User: The site on this GrdX family protein from Cetobacterium mixes lysines, arginines and carboxylates with small hydrophobic patches. How can an antibody Fv cover those patches while accommodating so many charges?

Target: MYILITNNPLVNKKYRCMDKIYLKNASLKDVFIQVRDEIHRGANLLTHPLTGGIKPDESPFKSILIQKRSESSLDLESLNIISSAIEVAEKFLRDSCVKKYNANIIKDFQTIDFAMIESGIKSLGGRDGKSL

Starting Fv: VH: QVQLQESGPGLVKPSQTLSLTCTVSGYPINDKYQWNWIRQHPGKGLEWIGYILTRRYKGYNPSLKSRVTISRDTSKNQFSLKLSSVTAADTAVYYCARSNDYLDYWGQGTLVTVSS VL: DVVMTQSPLSLPVTLGQPASISCRSSQSLLDIDDDTYLEWFQQRPGQSPRLLIYGVSNRASGVPDRFSGSGSGTDFTLKISRVEAEDVGVYYCYQSLDRSYTFGQGTKLEIK

Modelled complex:
């Protein structure tokens, strides 16, 4: 069972029928923490939280695909990856000024995030993301 | 049919903590909807207090953030509001409500009076 | 905070006539994905609020087609084409764009 975790309103809109957790107005760090909580409940990462060359302090948007299985077991690889992503995000936010973006730049970041997660979803064989 | 019902004490003394519970029937509390608290002051308009989405992810009205805690108990299908250090200005009818992109189901409301 | 200002605050209307309620926001409610986070609620006497309109112009389930919403950016309007007795109550606009969600002051509709 695939679950999409996102703070991106464009991704939420484009994948309306997909199983997801939509964190409206959440920070990138909030998304990572939600993913970590799901990994503790037996999920594993299907996409990397820092993929795409965009640093945590540059884009406010992130979408991550995870897989939940019927049997609950901790995936240590996923936990290590997401924990490292949280540490990177905390370091950049601590060391950087708060960035303000105009509406056009925000739309560009939303679109880039959508393109990246769409690519990840299509690599799983579904045309509209998660199949029924 | 989804139904929401507020419960809790109708009278709270100043400086104490206001505590309300919303019981949900017809739909399980899960991570798909925001579960909101909204209040209406006597003879005045509506004020959004906050919501809970997941066990951890919450959003609060900045003007109330320092005094508000919203929690949920999925085993009882309930979510709760705690508002600390209340004054007479907190006297209101309190509503619980569900939202995805918009507030679609509301409780009946419960009057809470803050008085000595 | 986004301030929502409604006009008028009191609206006496003759039964069967149209009614119009304005709502103005202190900043644009248009999101970058072209959605506008503006809703209208109706509160009948003694009842809790109910959703009438979401996304500026979409009627919620069970809302009669005599209710319509319009507007863009910062200026929005709720219209009732023919007011019925059951339409008595207070109408609120509401924004859910930013983290501090806010309501307008309310417009009390009465049959005169």

Advisor: Every structure and outcome here is a computational prediction, and none comes from an assay. Numbering is sequential along each chain. Binder residues carry VH or VL, and unprefixed residues belong to the target.

At the start, CDR-H1 lies by D19 and I21, while CDR-H2 spans L23, A26 and the helix bearing D30, Q34 and D37. CDR-L3 meets K24 and N25, and CDR-L1 reaches K13, A103, I106 and K107.

User: The first round is VL Y101->D, in CDR-L3. Which is predicted to bind more tightly, the variant or the start?

Advisor: The variant, which becomes the incumbent. The tyrosine only grazes K24 and N25, whereas the aspartate forms a salt bridge with K24, a plausible source of the gain. Elsewhere, VL D31 pairs with K13, VL I32 trades I106 for L10, and VL R99 loses its hydrogen bond to the N25 backbone.

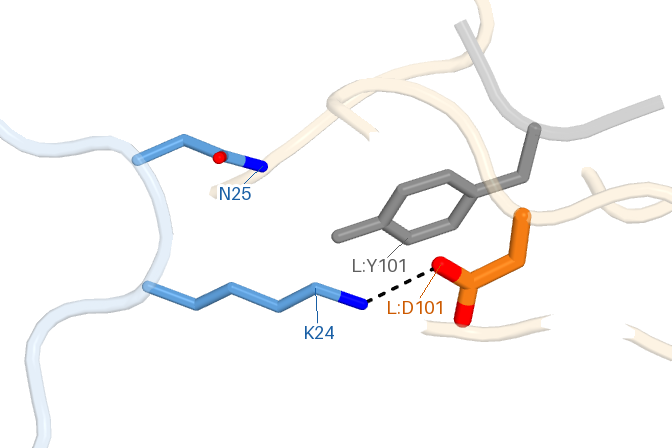
VL Y101->D beside K24 and N25, with the old side chain gray, the new one orange and target residues blue. In every panel, a dashed line is a polar contact in that particular model; the description keeps to bonds found in a majority of the models.

User: Is VH Q34->E, in CDR-H1, a predicted improvement or a regression?

Advisor: A large regression. The glutamine just brushes K24, and with glutamate the Fv has no reliable placement on the target. The contacts don't explain this, but a nearby lysine evidently does not guarantee that an acid helps.

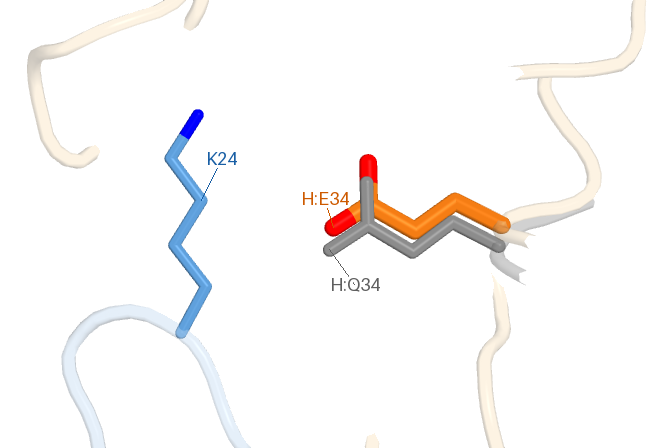
VH Q34->E near K24.

User: Where does VL I32->L, in CDR-L1, stand in predicted binding?

Advisor: About level with the incumbent, which stays. Isoleucine rests against L10 and K107, while leucine makes no consistent contact. That suggests these contacts contribute little in this design.

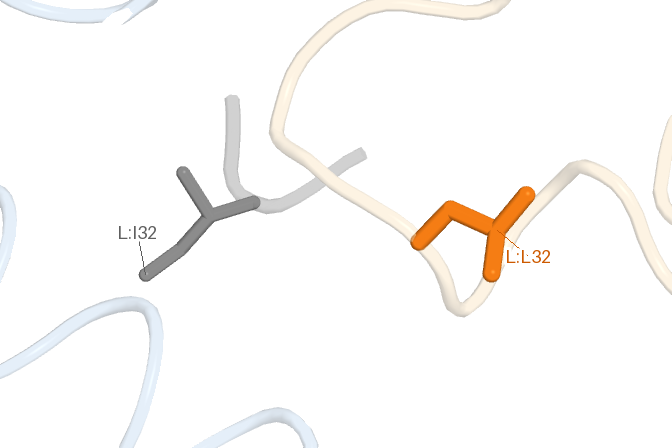
VL I32->L, with the old binder laid onto the new pose and no target residue close enough to draw.

User: Compare VH D31->R, in CDR-H1, with the incumbent. Which is expected to bind more tightly?

Advisor: The incumbent, by far. The aspartate lies against I21 and near the like charge of E38, so reversing its charge looks attractive, yet the variant yields no dependable complex. R41 is also nearby, and a long cationic side chain may repel it or simply not fit.

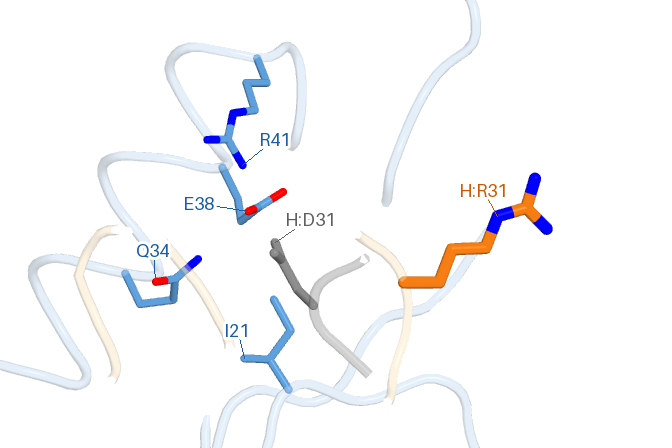
VH D31->R near I21, Q34, E38 and R41, with the variant laid onto the earlier design's pose.

User: Does VL S96->T + VL D101->Y, both in CDR-L3, improve or worsen predicted binding?

Advisor: It worsens it. Threonine keeps the serine's backbone hydrogen bond to K24, but the returning tyrosine gives up the salt bridge to that lysine. VL D31 also loses K13, and VL I32 moves from L10 toward A103, I106 and Q110. The first round makes the lost aspartate the likelier cause, though the threonine's effect is not isolated.

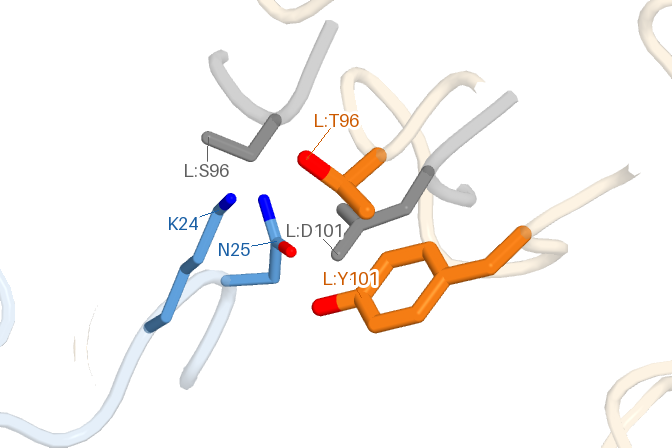
VL S96->T + VL D101->Y beside K24 and N25.

User: Where do the predictions put VH L53->F, in CDR-H2?

Advisor: Far behind the incumbent. Leucine makes a hydrophobic contact with L23, and phenylalanine leaves the binding mode unresolved. Both are nonpolar, so the problem is probably shape: a rigid ring may not fit against this strand.

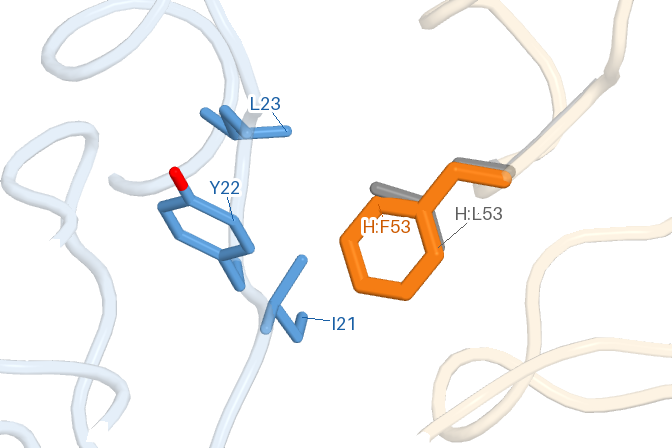
VH L53->F near I21, Y22 and L23, with the variant laid onto the earlier design's pose.

User: Between VH Y57->E, also in CDR-H2, and the incumbent, which is the tighter binder as modelled?

Advisor: The incumbent, by a wide margin. The tyrosine lies across L23, K24, A26 and D30 and hydrogen-bonds to the backbone of K24 and A26. With glutamate, no credible pose emerges. It removes the ring and would bring negative charge toward D30, and either could be costly.

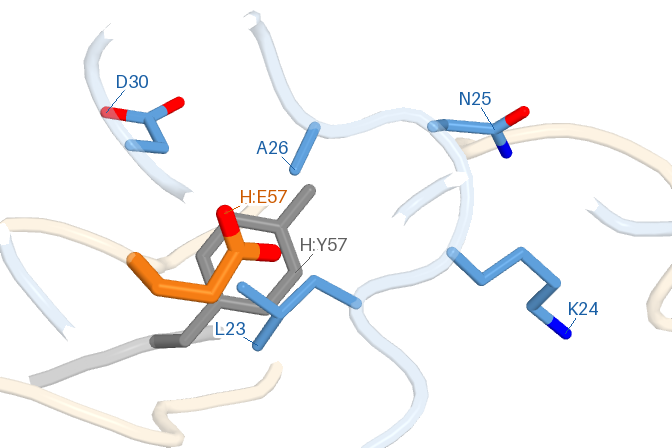
VH Y57->E among L23, K24, N25, A26 and D30.

User: Is VH T54->S + VL L30->V, in CDR-H2 and CDR-L1, a computed gain or loss?

Advisor: A large loss, with no trustworthy docking. The threonine both hydrogen-bonds to the target's Q34 and nestles against it, and serine keeps the hydroxyl but drops the methyl. VL L30 has no regular target contact, though it might support its loop. Either edit could be responsible.

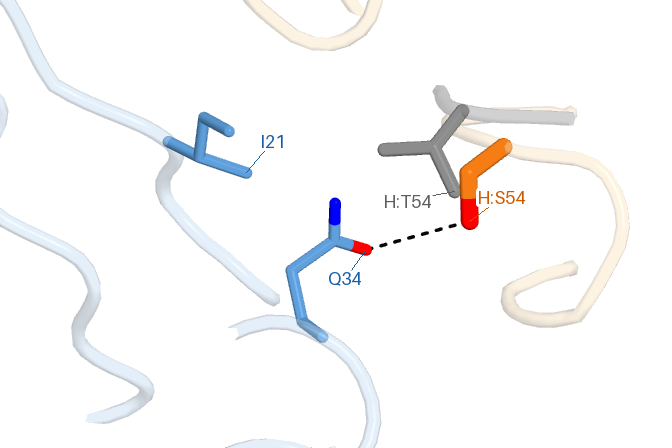
VH T54->S near the target's I21 and Q34.

User: How does VL S96->R, in CDR-L3, rank in predicted binding?

Advisor: Far behind the incumbent. The serine's backbone hydrogen bond holds K24, and with arginine the Fv finds no settled position. Threonine preserves that bond, so I infer that a small residue fits here, while a long positive one crowds or repels the lysine.

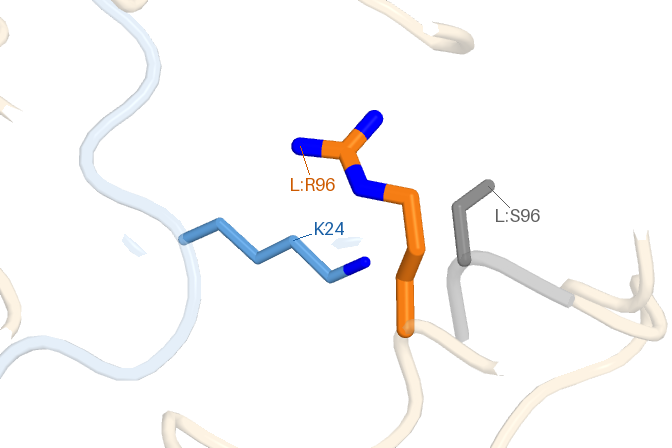
VL S96->R beside K24.

User: Compare VH T54->D, in CDR-H2, with the incumbent. Which is predicted to hold the target more tightly?

Advisor: The incumbent, by a long way. The threonine's fit against the target's Q34 gives way to an uncertain pose. Aspartate would put a carboxylate near D37 and, like serine, lacks the methyl. Both results are consistent with a need for threonine's shape as well as its hydroxyl.

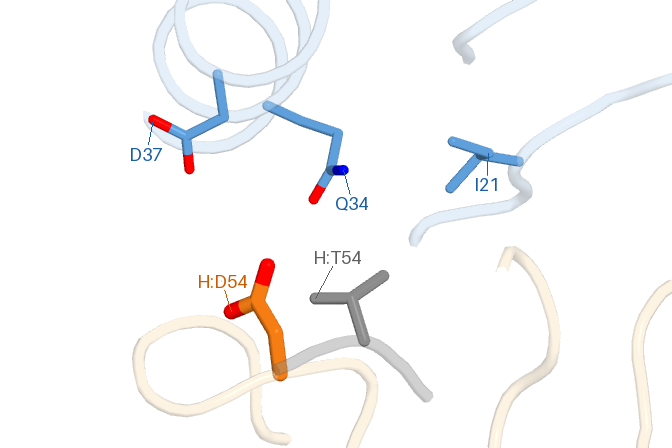
VH T54->D near the target's I21, Q34 and D37.

User: Is VL D33->N, in CDR-L1, a predicted improvement or a regression?

Advisor: An improvement, and it is carried forward. The aspartate has a salt bridge with K14. Asparagine instead leans on L10, hydrogen-bonds to Q110 and makes a backbone hydrogen bond with K13. VL I32 exchanges L10 for I106 and Q110.

The gain comes even though the salt bridges from VL D31 to K13 and VL D101 to K24 also drop out of this model. A neutral amide probably sits beside a leucine more easily than a carboxylate, which is costly to strip of water.

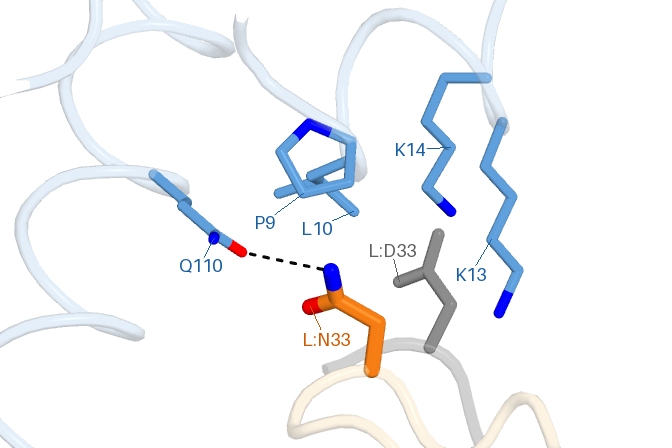
VL D33->N among P9, L10, K13, K14 and Q110.

User: Where does VL I32->V + VL D98->G, in CDR-L1 and CDR-L3, stand in the predictions?

Advisor: Ahead, so it becomes the incumbent. Valine keeps the isoleucine's contacts with A103, I106 and K107 but no longer reaches Q110. Glycine, like the aspartate before it, only skims K24 and N25. VH R55 gains a salt bridge with D37, and VL N33 loses its backbone bond with K13. A snugger valine or a more flexible CDR-L3 could help, but neither edit can be credited alone.

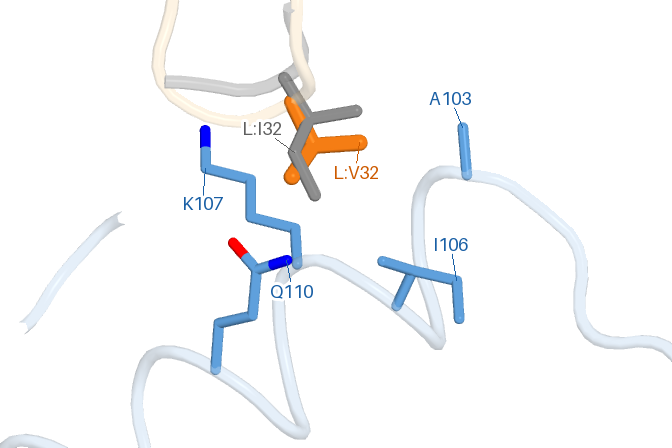
VL I32->V beside A103, I106, K107 and Q110.

User: Which is expected to bind more tightly, VH D31->Y + VH Y51->F, in CDR-H1 and CDR-H2, or the incumbent?

Advisor: The incumbent, by a large margin. Its VH D31 touches I21 and now forms a salt bridge with R41. Tyrosine loses these and turns to D19, hydrogen-bonding and resting against it. At VH 51, the faint contact with K24 fades, and VH Y57 also loses D30. The edits aren't separated, but alongside the arginine result, this suggests VH 31 suits a short acid.

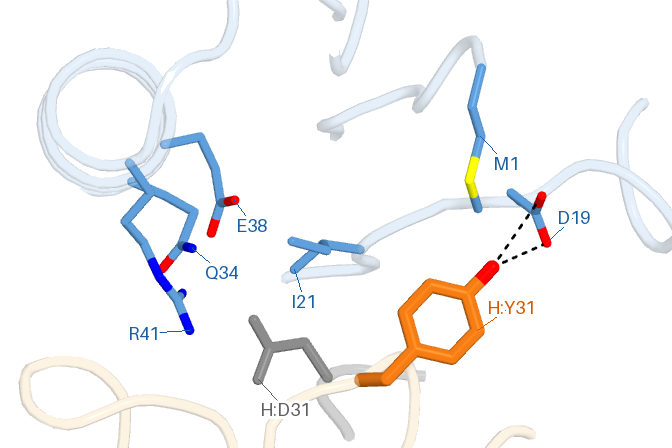
VH D31->Y among M1, D19, I21, Q34, E38 and R41.

User: Is VL V32->L + VL N33->D, both in CDR-L1, a modelled step forward or back?

Advisor: A step back. Leucine keeps K107 but exchanges A103 and I106 for L10. Aspartate abandons L10 and Q110 for a salt bridge with K13, which VL D31 also engages, while VH K32 loses its salt bridge with D19. The result agrees with the earlier preference for asparagine, though leucine may share the cost.

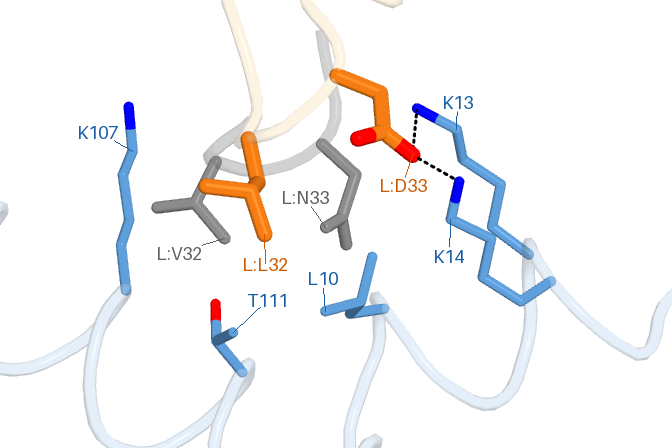
VL V32->L + VL N33->D near L10, K13, K14, K107 and T111, with the old binder laid onto the new pose.

User: Where does VL N33->K, in CDR-L1, fall in predicted binding?

Advisor: Far behind the incumbent. Asparagine fits against L10 and hydrogen-bonds to Q110, whereas lysine leaves no convincing bound arrangement. It would add positive charge near K13, K14 and K107. Since aspartate also trails asparagine, this spot seems to prefer a compact, neutral, polar group.

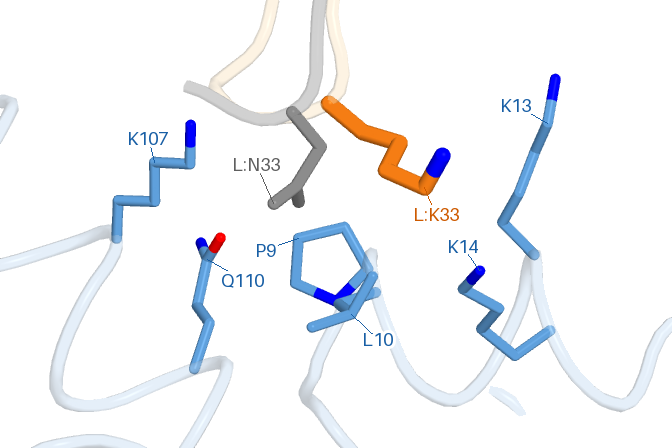
VL N33->K among P9, L10, K13, K14, K107 and Q110.

User: Which design is best overall?

Advisor: The one carrying VL I32->V + VL D33->N + VL D98->G + VL Y101->D, with VH unchanged. It is predicted to bind far better than the start, and its modelled interface is confident and again shows VL D101 paired with K24.

Final Fv: VH: QVQLQESGPGLVKPSQTLSLTCTVSGYPINDKYQWNWIRQHPGKGLEWIGYILTRRYKGYNPSLKSRVTISRDTSKNQFSLKLSSVTAADTAVYYCARSNDYLDYWGQGTLVTVSS VL: DVVMTQSPLSLPVTLGQPASISCRSSQSLLDVNDDTYLEWFQQRPGQSPRLLIYGVSNRASGVPDRFSGSGSGTDFTLKISRVEAEDVGVYYCYQSLGRSDTFGQGTKLEIK

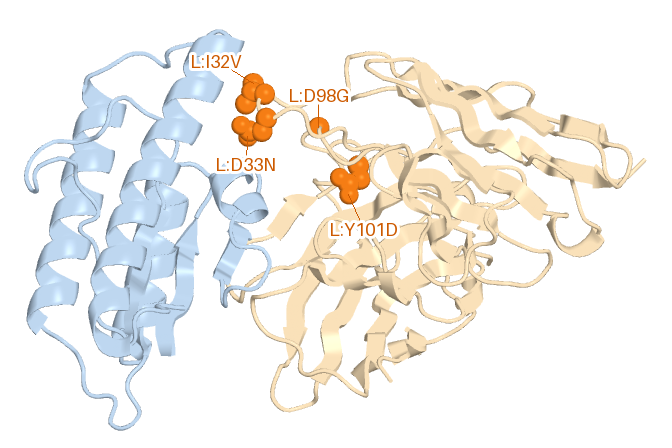
The whole final complex, with the target pale blue, the binder pale orange and side chains that differ from the start as orange spheres.

User: What does this target want from a binder?

Advisor: The predictions favor keeping CDR-H2 intact, with aliphatic VH L53 on L23, VH T54's hydroxyl and methyl at the target's Q34, and aromatic VH Y57 along L23 to D30. They also favor the short acid VH D31 by I21 and R41. Salt bridges from VH K32 to D19, VH R55 and VH R56 to D37, and VL D35 to K13 appear in the final model, though no edit tests them directly.

On VL, they favor an acid at 101 for K24, a small residue at 96 and a neutral amide at 33 between L10 and Q110. Valine at 32, against A103 and I106, and glycine at 98 are supported only as a pair.

They disfavor bulky replacements at VH 31 and VH 53, acids at VH 34, VH 54 and VH 57, and long positive side chains at VL 33 and VL 96. Adding a charge to match a single target neighbor is unreliable here, because the other neighbors and the available space seem to matter too.